# Replacements in a minibinder against a SnoaL-like protein

The target was a SnoaL-like domain-containing protein from Phanerochaete sordida.

Target sequence: MSTEPVFLTLANWAELRLQSVFTARDQEAFDNAFDALVAPHAVITVNGTKTSRAEYKTLLRSEEQNESSGDVAFKGTVEVVKNGKALVPTGDVGVFFEATIRYQLALWSNIVTASMNLVVENVDGEPEFDSRKATKINQVFTYLQSNIQ

Starting minibinder: MPDPLLVIELIEDADGDYVRVRARLRDADGKWRPIYFDYIDIRNVDFLVALIREAAERYAGDFDVEIRRIRR

Modelled complex:
């Protein structure tokens, strides 16, 4: 009988998945990170507008942003675990972060400041060690750097 | 009784961009508990190690840490 695992906290899971998305080196790495974060049928709202999963994916990384650089800094993370002391914590996460996005020519970059509320669930399908995904995302963001007026 | 021990193995290929991470915690009863077994971008290893240590701390409190680098 194997011993029960120790899983990352819900907040740390969210931070790890977001870190992987924003630091992805290429499209393949980004696709994998996005799929690890965002459930196939996630309900997504961005700046008050319902946004399809495909539109949200493009918002986070366009083909023109295939540079190997990007950064994220987490400014605060709050979790509300809703499944008690279950083996894999699930529930709500609020994340406040800044991300730096660099464009292909490296002539300019944007600093994105974002607040994101995630509903995180174990998603049925092919099980993996940690099968948590965001099934609902409500994101508010703005650009802090004016470099192409 | 030995103190709890967090072991983190970082398995690196010579020119790889990714690291295979195997992290496990030996608890106060001497039983090994897995924490993380997956690949991570080499640039994110330090971030992941910090998260793994936090998970172990919440579970076991105090523990010794051993980081093993395995190159292929």
């Amino acid at each position: 009988m194997s011993t029960e695992p120790v899983f990352l906290t819900l907040a740390n899971w969210a931070e790890l998945r977001l870190q992987s998305v924003f630091t992805a080196r290429d499209q393949e790495a980004f696709d994998n990170a996005f799929d690890a974060l965002v459930a196939p049928h996630a309900v997504i709202t961005v700046n008050g507008t319902k946004t399809s999963r495909a539109e949200y994916k493009t918002l986070l990384r366009s083909e023109e942003q295939n540079e190997s650089s990007g950064d994220v800094a987490f400014k605060g993370t709050v979790e509300v675990v809703k499944n008690g002391k279950a083996l894999v914590p699930t529930g709500d996460v609020g994340v406040f972060f800044e991300a730096t996005i660099r464009y292909q020519l490296a002539l300019w970059s944007n600093i994105v400041t974002a607040s994101m509320n995630l509903v995180v669930e174990n998603v049925d399908g092919e099980p993996e060690f940690d099968s948590r995904k965001a099934t609902k995302i409500n994101q508010v963001f703005t650009y802090l750097q004016s470099n192409i007026q | 009784m030995p103190d709890p021990l967090l072991v983190i193995e970082l398995i690196e290929d010579a020119d790889g961009d990714y690291v295979r991470v195997r992290a496990r915690l030996r608890d106060a009863d001497g039983k090994w508990r897995p924490i993380y077994f997956d690949y991570i971008d080499i640039r994110n290893v330090d971030f992941l190690v910090a998260l793994i240590r936090e998970a172990a701390e919440r579970y076991a409190g105090d523990f010794d840490v051993e980081i093993r680098r395995i190159r292929r």

All structures and binding outcomes here were predicted by computation, not measured.

1. Tyr36→Asn + Arg43→Glu + Ile52→Thr made predicted binding far weaker than in the starting design, which served as the reference. The binder's Tyr36 had rested against target Leu16, Ile52 had grazed target Leu8, and Arg43 had hydrogen-bonded to the backbone of target Thr23. Glutamate might have suited the nearby positive charge of target Arg25, but the mutant could not be placed reliably on the target. Exchanging two large, mostly nonpolar side chains for small polar ones may have cost packing at the interface or within the binder.

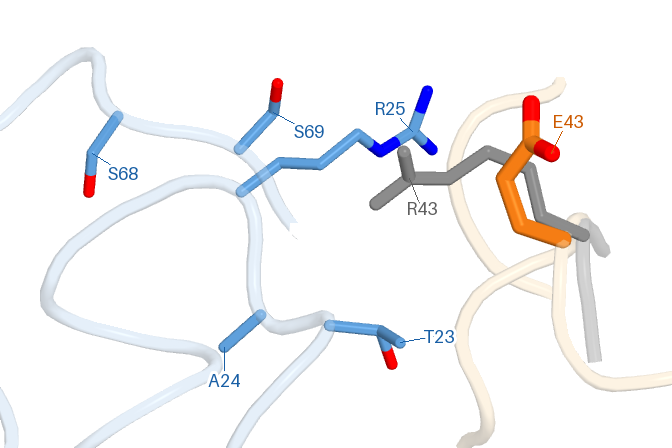
Arg43→Glu near target Thr23 and Arg25, with the old side chain in gray, the new one in orange and target residues in blue. The close-ups each come from a single predicted structure, whose polar contacts are dashed; the description keeps to bonds found in a majority of the models.

2. Arg33→Tyr + Arg43→Ala gave a large predicted loss. On the binder's third strand, Arg33 had lain against target Thr3 and Val6 and hydrogen-bonded to the backbone of target Glu4, whereas tyrosine found no lasting contact. Alanine in the binder's helix removed the like charge beside target Arg25, but also the hydrogen bond to target Thr23. The binder's Ala55 came away from target Leu8 too. These losses apparently outweighed any relief of repulsion.

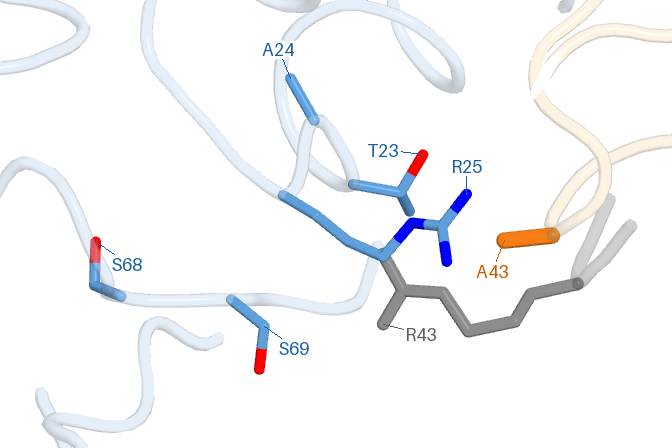
Arg43→Ala beside target Thr23, Ala24 and Arg25.

3. Arg33→His + Phe47→Arg + Leu51→Phe was predicted to improve binding, and this mutant became the reference. His33 preserved the contacts with target Val6 and the Glu4 backbone. In the helix, Phe47 had lain against target Glu15, Leu16, Gln19 and Phe74; arginine still met Phe74 while forming a salt bridge with Glu15 and a hydrogen bond with Gln19. Leu51 had touched target Asn12 and Leu16, and the larger phenylalanine also reached target Leu8 and Glu15. Both polar pairing and broader packing could have contributed, and their effects could not be separated.

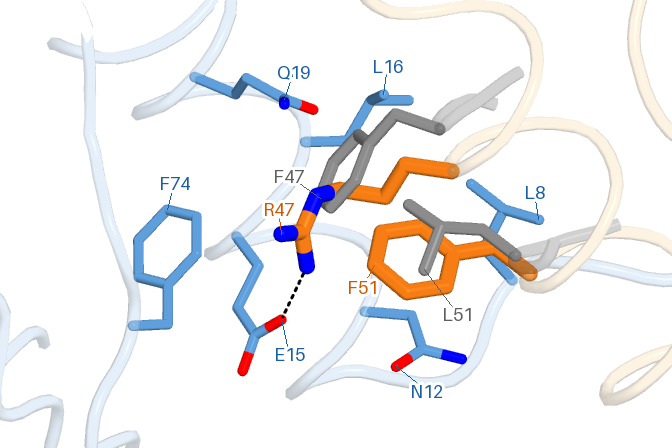
Phe47→Arg + Leu51→Phe with target Leu8, Asn12, Glu15, Leu16, Gln19 and Phe74.

4. Asp17→Pro + Ile52→Leu was computed to be highly unfavorable. Asp17, in a binder loop, had formed a salt bridge with target Arg25, while Ile52 had only brushed target Leu8. No dependable model of the complex emerged. Proline restricts the backbone and may have distorted the loop, or the different branching of leucine may have disturbed packing around the helix.

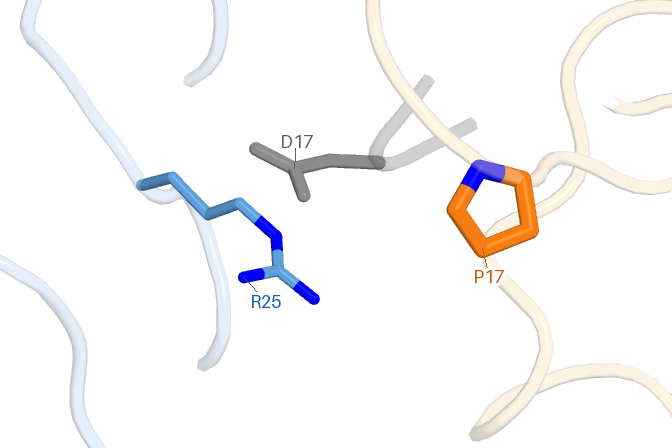
Asp17→Pro near target Arg25, with the mutant overlaid on the reference pose.

5. With Asp17→Ser + Arg47→Leu, predicted binding was stronger, and both replacements were carried into the new reference. Ser17 only skimmed target Arg25, where aspartate had made a salt bridge. Leu47 rested against target Gln19, giving up arginine's hydrogen bond to it, the salt bridge to target Glu15 and the contact with target Phe74. The contacts did not explain the gain, although the result showed that neither salt bridge was essential in the model.

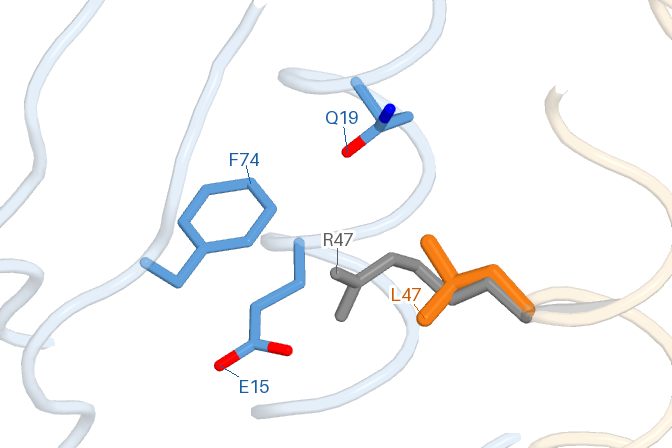
Arg47→Leu facing target Glu15, Gln19 and Phe74.

6. Leu48→Asn + Arg58→His was predicted to impair binding severely. Both helix positions kept their partners, target Leu16 and Thr9 respectively. Elsewhere some packing appeared, including binder Tyr36 against target Leu8, but binder Asn44 lost its hydrogen bond to target Gln19. One plausible cost was pressing a polar amide against Leu16, whose side chain offers no hydrogen bonds in exchange for displaced water.

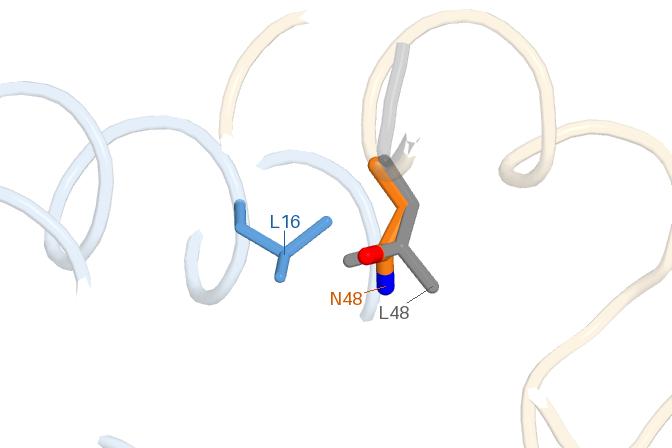
Leu48→Asn next to target Leu16.

7. Ser17→Lys + Ile35→Arg + Phe51→Leu led to much weaker predicted binding. The mutant had no trustworthy placement, leaving only the old contacts as a guide. Lysine introduced a positive charge near target Arg25, arginine replaced a nonpolar strand residue that had leaned on target Val6, and leucine removed the ring spanning target Leu8, Asn12, Glu15 and Leu16. Any of these could have been responsible.

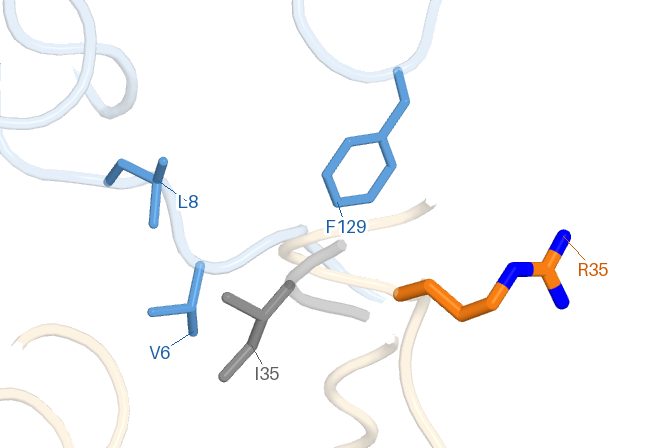
Ile35→Arg near target Val6, Leu8 and Phe129, with the mutant superimposed on the reference pose.

8. Ile52→Leu + Glu54→Lys produced a large predicted loss. Leu52, like isoleucine, made only glancing contact with target Leu8. Glu54 had hydrogen-bonded from the helix to target Asn12, whereas lysine lay against target Thr9. Binder Phe37 picked up target Phe129, but binder Trp32 lost its backbone hydrogen bond to target Thr3, and Phe51 left target Leu8. The missing Asn12 bond may have mattered, though Ile52→Leu had also been part of mutant 4 and could not be assumed harmless.

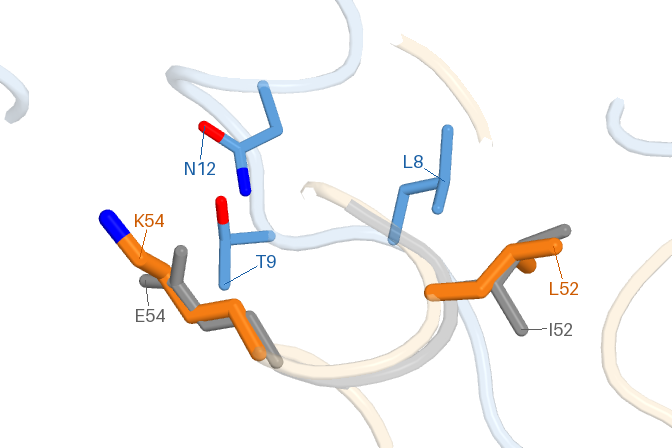
Ile52→Leu + Glu54→Lys alongside target Leu8, Thr9 and Asn12.

9. Phe51→Thr + Arg58→Met was computed to be very unfavorable. Phe51 had covered the target surface around Asn12 and Leu16, and Arg58 had rested on target Thr9; the new residues could not be positioned with confidence. Threonine is much smaller than phenylalanine and less suited to a helix, so lost coverage was a reasonable explanation, though not an isolated one.

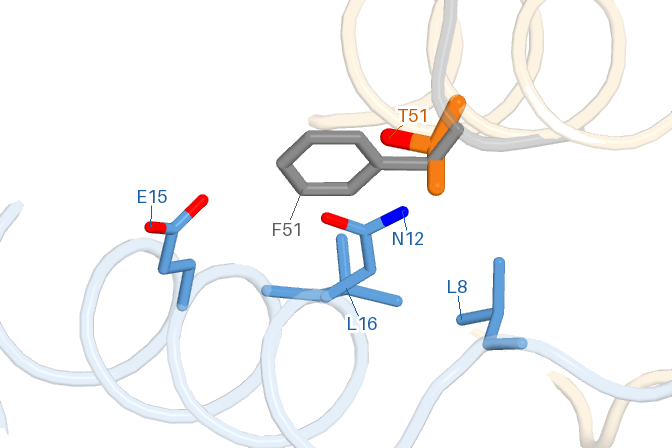
Phe51→Thr opposite target Leu8, Asn12, Glu15 and Leu16.

10. For Leu48→Val + Tyr59→Gln, predicted binding was far weaker. Val48 still met target Leu16, Gln59 still met target Val6, and binder Tyr36 gained a contact with target Leu8, so the pairings alone did not account for the result. The shorter valine and more polar glutamine may have covered their nonpolar partners less well.

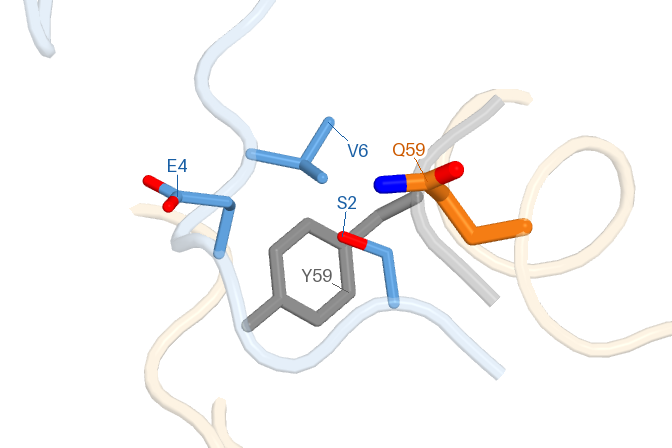
Tyr59→Gln near target Ser2, Glu4 and Val6.

11. Tyr36→Pro + Arg43→Ser + Phe51→Leu was predicted to be very harmful. The binder shifted, with Pro36 meeting target Pro5, Phe7 and Phe129 where tyrosine had met Leu16. Neither Ser43 nor Leu51 held a consistent target contact. Binder Asn44 lost its hydrogen bonds to target Gln19 and Thr23, and Leu47 also left Gln19. New contacts, including a salt bridge from binder Asp38 to target Arg17, evidently did not compensate. Proline fits poorly within most strands and may have encouraged the rearrangement.

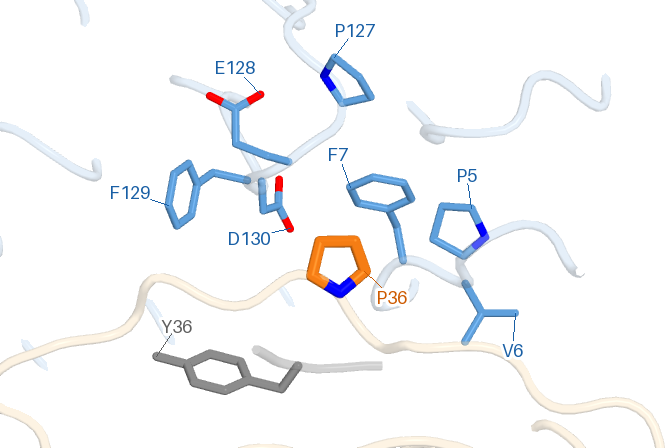
Tyr36→Pro near target Pro5, Phe7 and Phe129, with the reference binder overlaid on the mutant's pose.

12. Pro34→Lys + Glu54→Ala left predicted binding about the same, and the reference was retained. Lys34 gave up proline's packing against target Pro5 and Phe129 but kept the backbone-to-backbone hydrogen bond with target Val6, which needs no particular side chain. Ala54 could not hydrogen-bond to target Asn12 as glutamate had. Binder Arg58 left target Thr9, while binder Lys31 reached target Thr3. The Asn12 bond thus seemed dispensable here, making its loss alone a doubtful explanation for mutant 8.

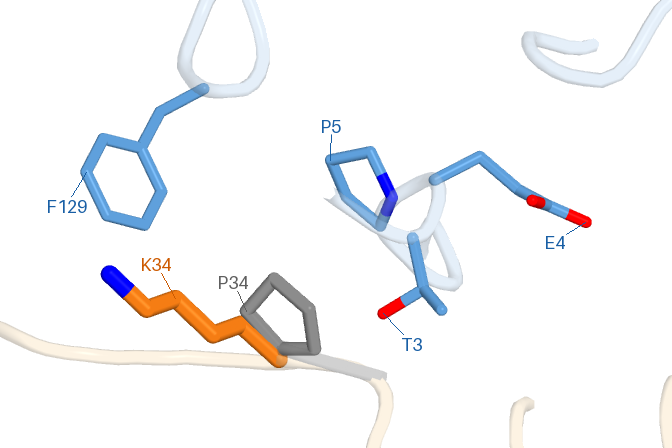
Pro34→Lys beside target Thr3, Glu4, Pro5 and Phe129.

13. Ile35→Met + Leu48→Met + Arg58→Leu brought a predicted loss. The methionines maintained the contacts with target Val6 and Leu16 respectively, while Leu58 scarcely reached target Thr9, on which arginine had rested. That reduced contact may have contributed, as may the cost of ordering two flexible methionines.

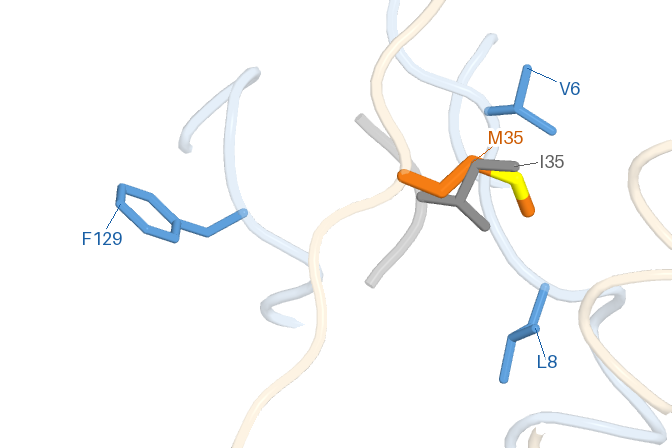
Ile35→Met with target Val6, Leu8 and Phe129.

14. Ile42→Leu + Leu48→Met was computed to be unfavorable. In the helix, Leu42 lost isoleucine's faint contact with target Arg25, while Met48 touched target Leu8 as well as Leu16. The wider reach brought no net benefit. Both mutants containing Met48 had weaker predicted binding, suggesting that leucine fitted better, although each carried other replacements.

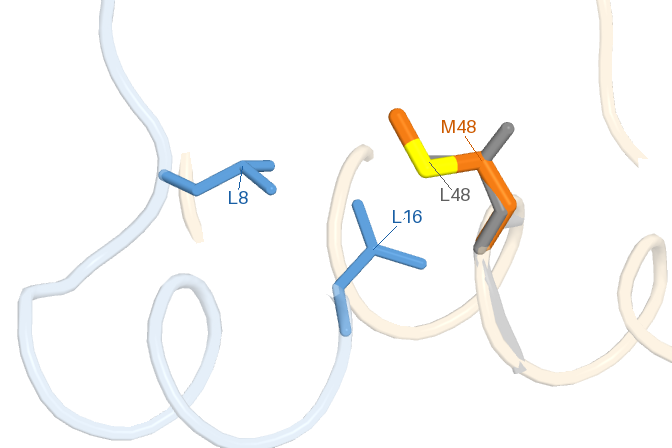
Leu48→Met near target Leu8 and Leu16.

15. Ile40→Leu + Leu48→Ile + Glu54→Lys was predicted to impair binding greatly. In the reference, strand residue Ile40 had grazed target Leu16, Leu48 had sat against it, and Glu54 had bonded to target Asn12. The mutant yielded no reliable bound arrangement. Leucine and isoleucine differ in branching despite their equal size, so the swaps may have spoiled the fit around Leu16. Lys54, shared with mutant 8, was another possible cause.

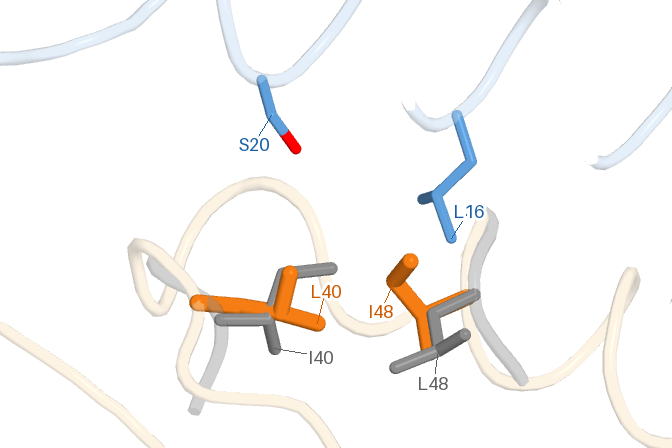
Ile40→Leu + Leu48→Ile near target Leu16 and Ser20, with the mutant laid over the reference pose.

16. Asn44→Gln + Leu48→Tyr made predicted binding much weaker. Asn44 had hydrogen-bonded to target Gln19 and Thr23, whereas the longer glutamine paired with Gln19 and Ser20. Tyr48 stayed against target Leu16, but the binder moved. Its Tyr36 reached target Phe129, its Trp32 lost the backbone bond to target Thr3, and its Phe51 left target Leu8. The larger side chains may have pushed the helix out of place.

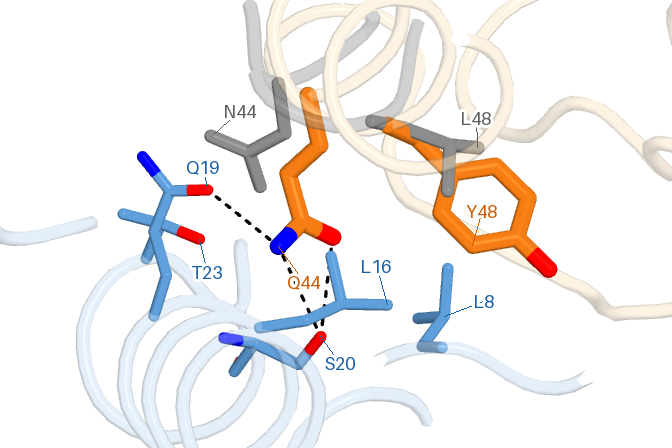
Asn44→Gln + Leu48→Tyr facing target Leu8, Leu16, Gln19, Ser20 and Thr23.

17. His33→Val + Pro34→Glu + Phe51→Met resulted in a large predicted loss. His33 and Pro34 had held the target stretch from Thr3 to Val6, while Phe51 had spanned target Leu8 and the neighboring helix. The mutant's placement was too uncertain to assign contacts. Valine's side chain cannot hydrogen-bond and methionine lacks a broad ring, so both regions may have suffered together.

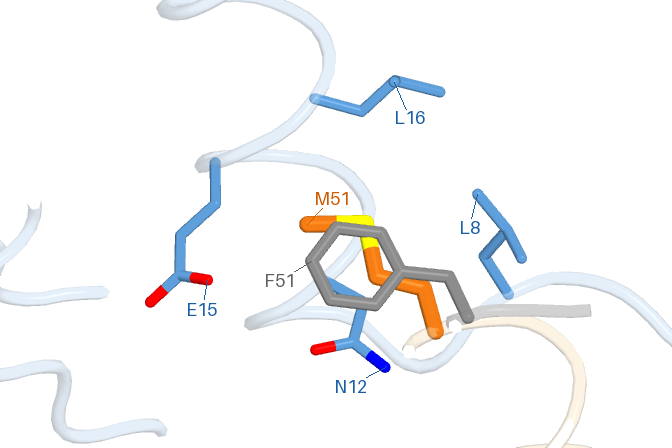
Phe51→Met with target Leu8, Asn12, Glu15 and Leu16.

The best design overall was mutant 5, which differed from the start by Asp17→Ser + Arg33→His + Phe47→Leu + Leu51→Phe. Its predicted binding was far stronger than that of the starting design, and its interface was modelled with confidence.

Final sequence: MPDPLLVIELIEDADGSYVRVRARLRDADGKWHPIYFDYIDIRNVDLLVAFIREAAERYAGDFDVEIRRIRR

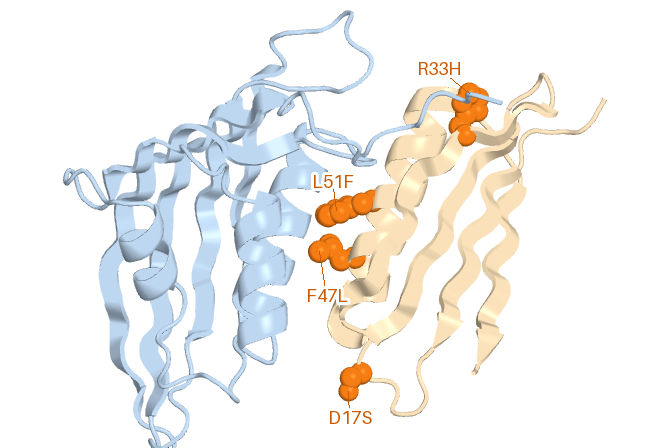
The final complex, with the target in pale blue, the binder in pale orange and side chains that differ from the start as orange spheres.

The predictions favored a binder that laid a strand along the target's N-terminal loop and a helix across target Asn12 to Thr23. On the strand, binder residues 32 to 34 supplied hydrogen bonds to target Thr3, Glu4 and Val6, with histidine or arginine at 33 able to reach the Glu4 backbone. Binder Ile35, Tyr36 and Tyr59 offered largely nonpolar surfaces to target Val6 and Leu16. In the helix, the preferred combination was a short amide at 44 for target Gln19 and Thr23, leucine at 47 for Gln19, leucine at 48 for Leu16, and an aromatic ring at 51 reaching from Leu8 to Leu16. Around these, binder Asp41 paired with target Arg25, Arg43 bonded to the target's Thr23 backbone, and Ala55 and Arg58 rested on target Leu8 and Thr9.

The predictions tolerated losing the salt bridges from binder positions 17 and 47, and accepted lysine at 34 together with alanine at 54. They disfavored every mutant that replaced Leu48 or Phe51, as well as those that altered Ile35, Tyr36, Arg43, Ile52 or Arg58, introduced proline, or put lysine at 54. Because replacements always came in groups, these were preferences among combinations, and the share of any single residue remained an inference.